The target is the DUF4168 domain-containing protein from a Spirochaetaceae bacterium, and the binder is a minibinder of 63 residues.

Target sequence: MKKLLIAMCAIALTAGMGFAQDMFPGEAPAQIEVGDTELMQFVDALREVEKVQVATQQDMLAVLDDQGISTERFNELYQAEHSPEFELDQPLSAEEENRYRVAEQELQAIQQEAQVQMSQAVEDEGIGVERFNEIYVALTQDPELQQRVQQLIN

Starting binder sequence: SEAKEMAKAEMEEKLKELLEEMVETQKEIEEAGEEEKKELRKKLSELIFKYIFYEAYYNVFLA

Modelled complex:
């Protein structure tokens, strides 16, 4: 659990860091000062956000299982819907289209519930959304801060 | 698969856009009057947790 959040952040941070460095050349805004007490407050909020994120992943898998749609087929149907040039390997039946629509609708509901739960978790820890954002973004660019957070989660 | 790789590239672009919006919205809050800050904080909250949701989505569907 504790190492899973760091791995998830590392995957997204790698993609974001490459893009963020291109978008903000010559600025080093990632160096923020965070005291130990405030960083613990942030880590407590992040742990609660991680719990929601893990539960959300299980809920998304359950939706696909419930509708009988594999992740691979879901990706194909999503691309067929959003990329006009994408051709499905197998035709889409009315029955499968209905199952896809239900799955998409349920995934949207899961997203909304996760946002509410994560927002509440951050508010409960008292750090505030602006400061949470500032620290979260700095983690994408600051390996020393990443190490401090990892040590506190361990 | 080809569909997975296309979706992966699209999601990486979306995550980059969300990070950019998070940074820009923070800057807007710093310069805003108190009336405007309320709406901008709501927008910031939505951006942060949408970003974190799409990290979860990436791990389920695209990793």
């Amino acid at each position: 659990m504790k190492k899973l959040l760091i791995a998830m952040c590392a995957i997204a941070l790698t993609a974001g860091m490459g893009f963020a460095q291109d978008m903000f050349p010559g600025e080093a805004p990632a160096q923020i000062e965070v005291g130990d007490t405030e960083l613990m407050q942030f880590v407590d909020a992040l742990r609660e956000v991680e719990k929601v994120q893990v539960a959300t992943q299980q809920d998304m898998l359950a939706v696909l299982d419930d509708q009988g749609i594999s992740t691979e087929r879901f990706n194909e149907l999503y691309q067929a819907e959003h990329s006009p040039e994408f051709e499905l390997d197998q035709p889409l039946s009315a029955e499968e289209e209905n199952r896809y629509r239900v799955a998409e609708q349920e995934l949207q509901a899961i997203q909304q519930e996760a946002q509410v739960q994560m927002s509440q978790a951050v508010e409960d820890e008292g750090i505030g959304v602006e400061r949470f954002n500032e620290i979260y973004v700095a983690l994408t660019q600051d390996p020393e801060l990443q190490q401090r957070v990892q040590q506190l989660i361990n | 698969s080809e569909a997975k790789e296309m979706a992966k590239a699209e999601m990486e672009e979306k995550l980059k856009e969300l990070l950019e919006e998070m940074v820009e919205t923070q800057k807007e809050i710093e310069e805003a009057g108190e009336e405007e800050k309320k709406e901008l904080r709501k927008k910031l909250s939505e951006l942060i947790f949408k970003y974190i949701f799409y990290e979860a989505y990436y791990n389920v569907f695209l990793a």

Every structure and every outcome here is computed by a structure prediction model, and none has been tested at the bench.

The first design makes one edit, S1V, in the loop at the very start of the binder. It is predicted to be strongly deleterious. In the starting design, Ser1 only grazes the target's Glu72, so there is little contact to lose. With Val1 the model finds no placement of the binder it can trust. Valine swaps a small polar side chain for a greasy one, but the contacts don't explain so large a drop. The starting design stays the best so far.

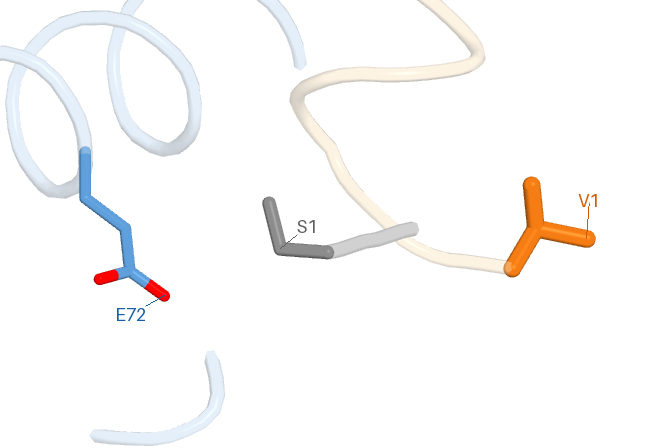
Close-up of S1V laid onto the earlier design's pose, with the old side chain in gray, the new one in orange and the target's Glu72 in blue. Each close-up shows one of several predicted models, with close polar atoms joined by dashes; the text goes by what most predictions agree on, which may be fewer bonds.

The next design combines V23A in helix 1 with F49I and F61P in helix 2. Together the edits are predicted to impair binding severely, and no reliable pose emerges. Before the change, Val23 rests against the target's Phe24, and Phe49 fills a patch made by the target's Gln115, Met118, Ser119 and Val122. Phe61 lies against the target's Met60, Leu64, Thr71 and Phe74, while its backbone hydrogen-bonds to Asn75. Proline generally disrupts helices, so F61P is a plausible contributor, but the three edits can't be separated. The starting design is kept.

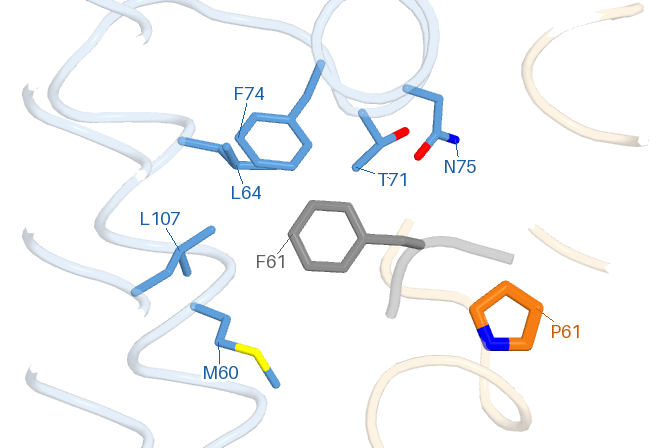
Close-up of F61P laid onto the earlier design's pose, with the target's Met60, Leu64, Thr71, Phe74, Asn75 and Leu107.

Another triple follows: V23M in helix 1, with I48W and Y57I in helix 2. Computed binding goes down by a large margin, again without a dependable pose. Ile48 starts out against the target's Phe132 and Asn133, whereas Tyr57 has only marginal contact with Met60, Phe74 and Tyr78. Tryptophan is much bulkier than isoleucine and may not fit at position 48, though nothing here isolates it from the other two edits. The starting design remains the reference.

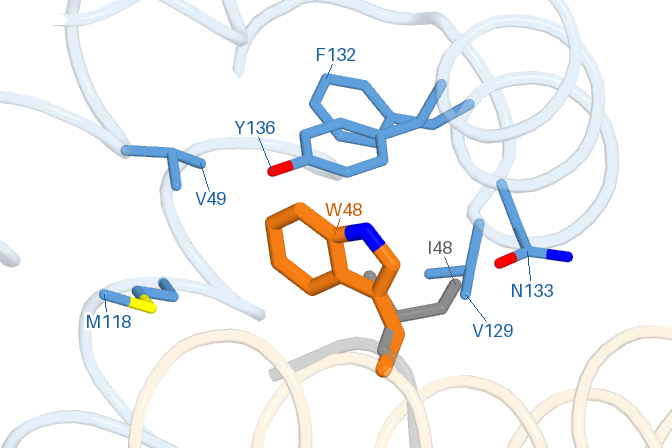
Close-up of I48W, with the target's Val49, Met118, Val129, Phe132, Asn133 and Tyr136.

M6Q is a single edit in helix 1. It is predicted to be highly deleterious. Met6 lies against the target's Gln79 and Phe86. Glutamine is close to methionine in length but polar, so a likely reason is the loss of a greasy side chain beside the aromatic Phe86. The model gives no trustworthy pose for Gln6, so its new contacts can't be read. The best design so far is unchanged.

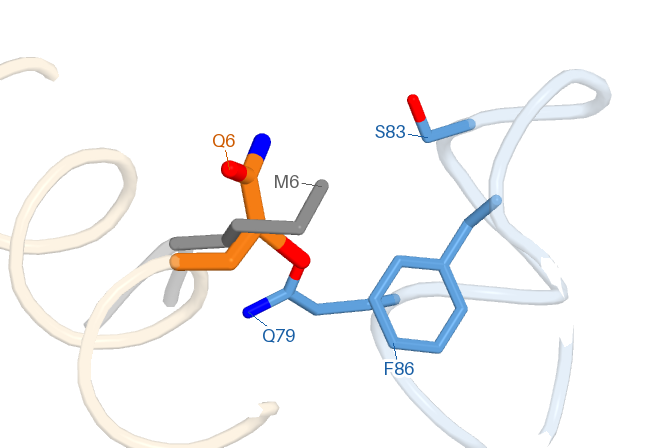
Close-up of M6Q, with the target's Gln79, Ser83 and Phe86.

Three helix 2 edits come next: I48S, F49L and V60L. The set is predicted to weaken binding greatly, and the pose is lost. Ile48 and Phe49 have the contacts already described, and Val60 sits against the target's Gln57, Met60 and Leu61. Serine is small and polar where isoleucine was hydrophobic, and leucine lacks the aromatic ring of Phe49. Either change could hurt, but the design doesn't say which does. The starting design carries on.

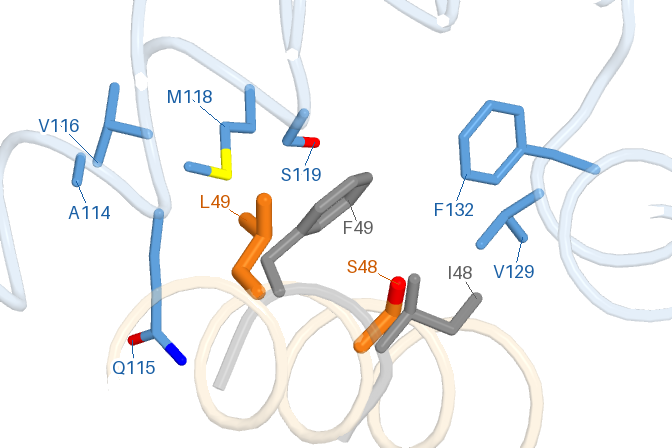
Close-up of F49L and I48S laid onto the earlier design's pose, with the target's Ala114, Gln115, Val116, Met118, Ser119, Val129 and Phe132.

E46D shortens one acidic side chain in helix 2. It is predicted to be neutral. Glu46 hydrogen-bonds to the target's Gln115 through its backbone; Asp46 does so through its side chain instead. A bond to the same residue survives and the charge is the same, which may be why little changes. The edit isn't carried forward.

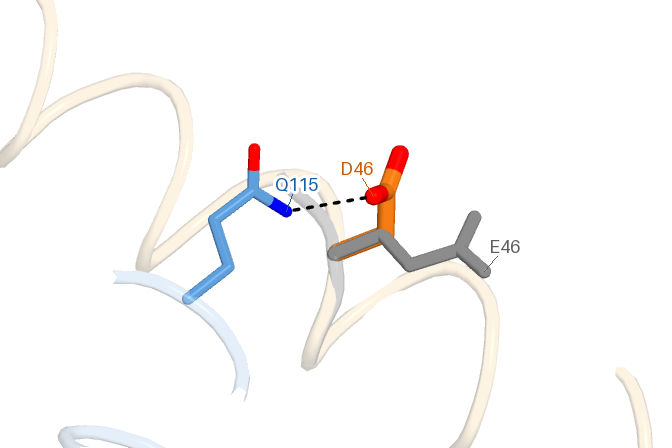
Close-up of E46D, with the target's Gln115.

The next design joins L44M, F49N and A56L, all in helix 2. It is predicted to impair binding, plainly though less drastically than the earlier losses, and the pose is not reliable. Leu44 had rested against the target's Val129, Glu130 and Asn133, and Ala56 against Gln53 and Gln57. Asparagine puts a polar group where Phe49 met the target's Met118 and Val122, a plausible source of trouble, but the edits remain entangled. The starting design still leads.

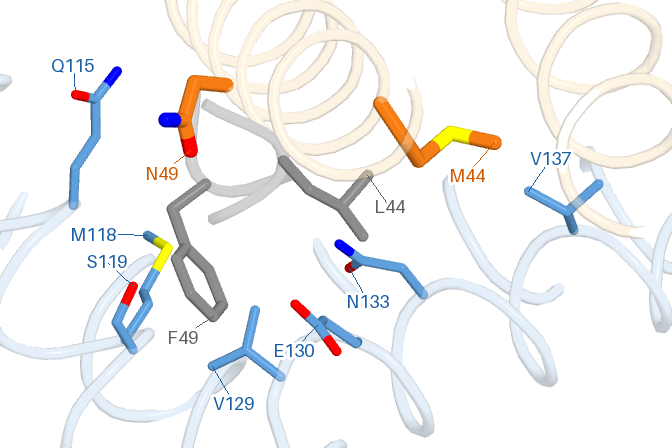
Close-up of F49N and L44M, with the target's Gln115, Met118, Ser119, Val129, Glu130, Asn133 and Val137.

I52L exchanges one hydrophobic side chain for another in the middle of helix 2. It is predicted to be beneficial. Ile52 touches the target's Val49, Gln53, Met118 and Tyr136, and its backbone hydrogen-bonds to Gln53. Leu52 keeps that bond and its contacts with Met118 and Tyr136, but loses those with Val49 and the side of Gln53. The contact list therefore shrinks slightly and doesn't account for the gain. I52L is carried forward, and this becomes the best design so far.

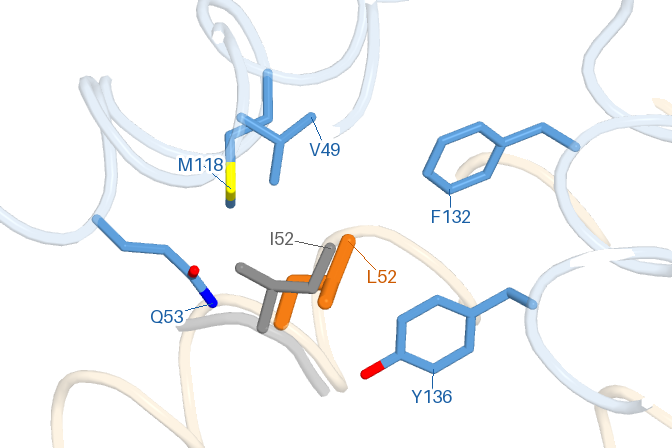
Close-up of I52L, with the target's Val49, Gln53, Met118, Phe132 and Tyr136.

On that background, E55D shortens another acidic residue of helix 2. Predicted binding stays about the same. Glu55 hydrogen-bonds to the target's Gln53 and Tyr136, while the shorter Asp55 only skims Leu4 and Gln53. Elsewhere, the binder's Val23, Gln26 and Leu44 pick up contacts with the target's Gln141 and Val137, which may offset the lost bonds. The I52L design stays the best.

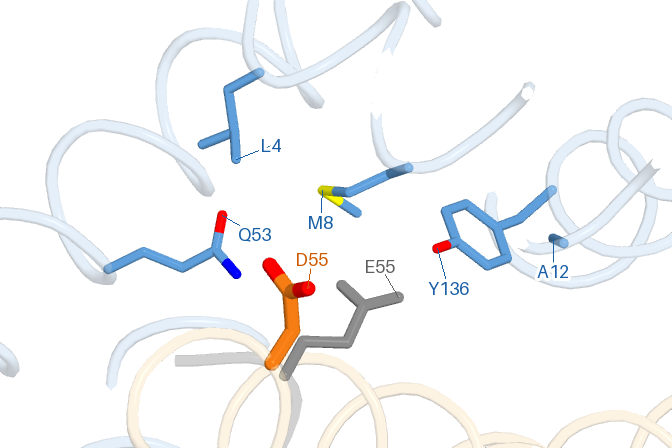
Close-up of E55D, with the target's Leu4, Met8, Ala12, Gln53 and Tyr136.

The following design carries E20Y and V23Y in helix 1 and F49L in helix 2. The combination is predicted to be strongly deleterious. The whole binder shifts on the target: Tyr20 finds no steady partner, Tyr23 moves from Phe24 and Val137 to Phe86, and Leu49 ends up against Gln57 and Leu61 instead of the patch around Met118. Added bulk in helix 1 and a missing ring at position 49 could both contribute, and the design can't divide the blame. The best design so far stands.

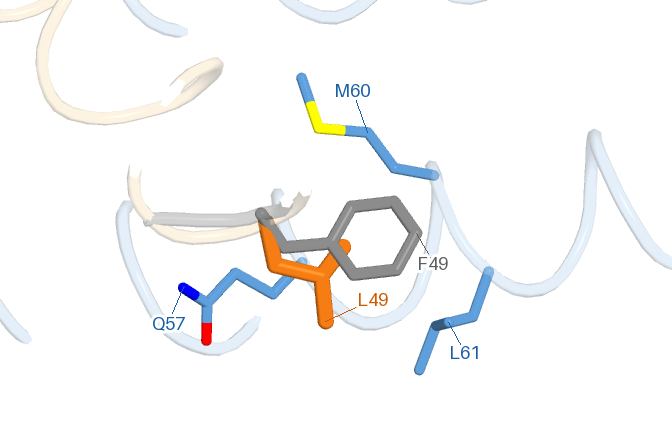
Close-up of F49L, with the old binder laid onto the new pose and the target's Gln57, Met60 and Leu61.

M6E returns to helix 1 with a single edit. Computed binding goes down sharply. Met6 again starts against the target's Gln79 and Phe86, and the model finds no confident placement with Glu6. As with glutamine here, a polar side chain replaces a hydrophobic one, this time with a negative charge as well. That fits the inference that the position favors a greasy residue. The I52L design is retained.

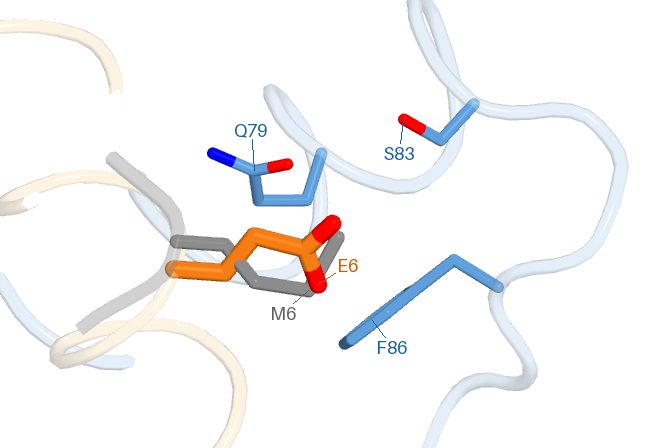
Close-up of M6E, with the target's Gln79, Ser83 and Phe86.

I48V trims one carbon from a hydrophobic side chain in helix 2. It is predicted to improve binding. Ile48 lies against the target's Phe132 and Asn133; Val48 lies against Asn133 and Tyr136. The binder's Gln26 gives up its side-chain hydrogen bond to the backbone of Glu130, while Val23, Gln26 and Leu44 gain contacts with Gln141 or Val137. A slightly smaller side chain may simply fit better here. I48V joins I52L in the best design so far.

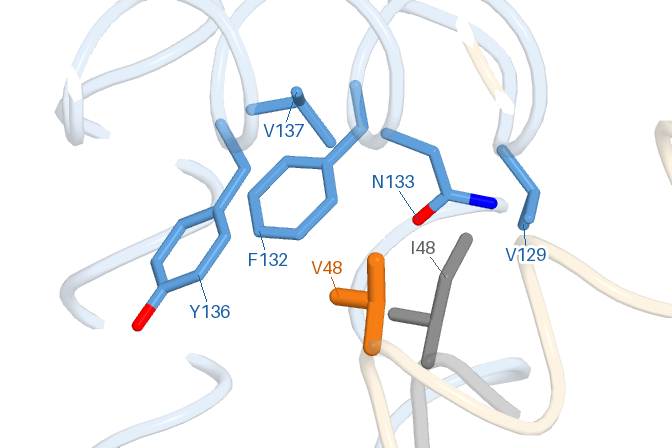
Close-up of I48V, with the target's Val129, Phe132, Asn133, Tyr136 and Val137.

E20Y is now tried alone in helix 1. It is predicted to be neutral. Glu20 touches the target's Met23, and Tyr20 spreads over Phe19, Met23 and Phe24. The aromatic ring gains neighbors, yet the prediction shows no net benefit, and the contacts don't say why. The edit is left out of the best design.

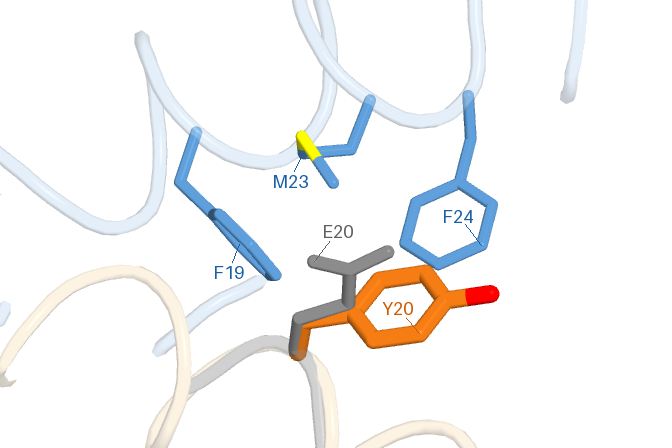
Close-up of E20Y, with the target's Phe19, Met23 and Phe24.

Three helix 2 edits are then made together: E46D, E55Q and Y57K. As a set they are predicted to be beneficial. Asp46, like Glu46 before it, makes only slight contact with the target's Gln115. Gln55 loses the hydrogen bond Glu55 made to Gln53 and merely brushes Ala10, Gln53 and Tyr136. Lys57 lies against Met60, where Tyr57 had little hold; the long lysine chain can make greasy contact along its length. That is a possible reason for the gain, but Y57K is never tested alone. All three edits are carried forward.

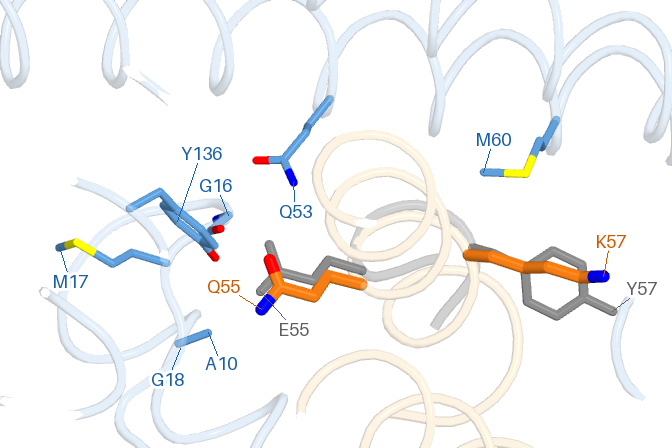
Close-up of E55Q and Y57K, with the target's Ala10, Gly16, Met17, Gly18, Gln53, Met60 and Tyr136.

K4E reverses a charge near the start of helix 1. The predicted effect is close to nil. Lys4 only grazes the target's Asn75, while Glu4 comes near Glu72, which carries the same negative charge. That should be mildly unfavorable, but new contacts from the binder's Lys16 and Leu19 to the target's Met23 may compensate. The best design so far keeps Lys4.

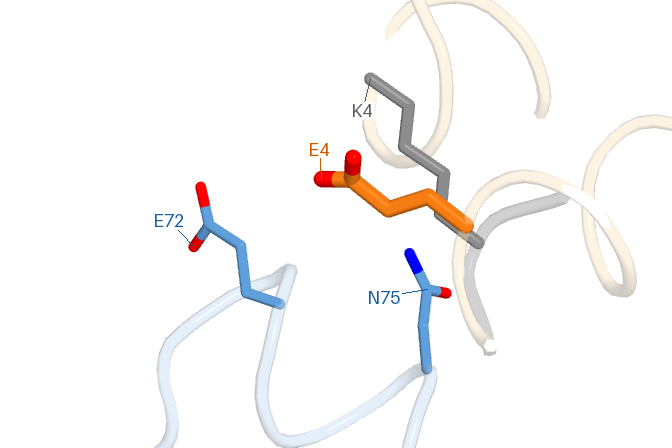
Close-up of K4E, with the target's Glu72 and Asn75.

L52D places an acidic residue in the middle of helix 2. It is predicted to impair binding severely. Leu52 touches the target's Val49, Met118 and Tyr136, with a backbone hydrogen bond to Gln53. Asp52 keeps that bond, adds one from its side chain to Gln53, and still meets Met118, but loses Val49 and Tyr136. A likely reason is that a charge sits poorly among hydrophobic neighbors, and the extra hydrogen bond doesn't make up for it. Leu52 stays.

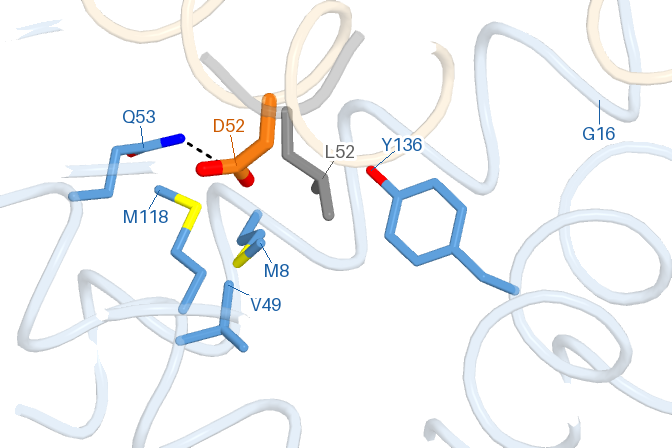
Close-up of L52D, with the target's Met8, Gly16, Val49, Gln53, Met118 and Tyr136.

The overall best is therefore the design carrying E46D, I48V, I52L, E55Q and Y57K, predicted to bind far better than the starting one, with a confidently modelled interface.

Final binder sequence: SEAKEMAKAEMEEKLKELLEEMVETQKEIEEAGEEEKKELRKKLSDLVFKYLFYQAKYNVFLA

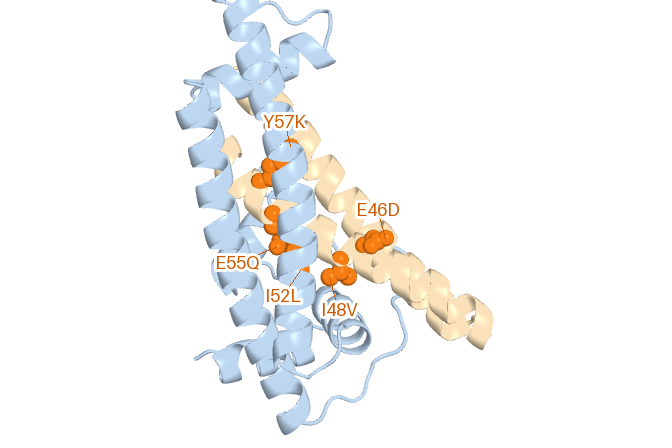
The whole final complex, with the target in pale blue, the binder in pale orange and the side chains that differ from the start as orange spheres.

What does this target want from a binder? The predictions favor two helices that present a mostly hydrophobic face, with helix 2 carrying much of it. Position 52 gives the clearest lesson: leucine is favored over isoleucine, and aspartate is strongly disfavored, beside the target's Val49, Met118 and Tyr136. Position 6 appears to need a greasy side chain such as methionine against Gln79 and Phe86, since glutamine and glutamate each fail alone in the predictions.

Position 48 favors valine, a compact hydrophobic residue, near Asn133 and Tyr136; tryptophan and serine appear only in losing combinations, so the case against them is weaker. Phenylalanine at 49 is best kept, because isoleucine, leucine and asparagine all occur in designs predicted to do worse, though never alone. The same caution applies to Val23, Leu44, Ala56, Val60 and Phe61, whose replacements were tested only in company.

Positions 4, 20, 46 and 55 look tolerant: single edits there change little in the predictions. Lysine at 57 is a reasonable choice beside Met60, but its own share of the gain is unknown. Ser1 is best left alone, even though its contacts don't show why. Above all, the predictions advise against putting polar or charged groups into the greasy contacts at 6 and 52, and against counting a new hydrogen bond as payment for lost hydrophobic contact.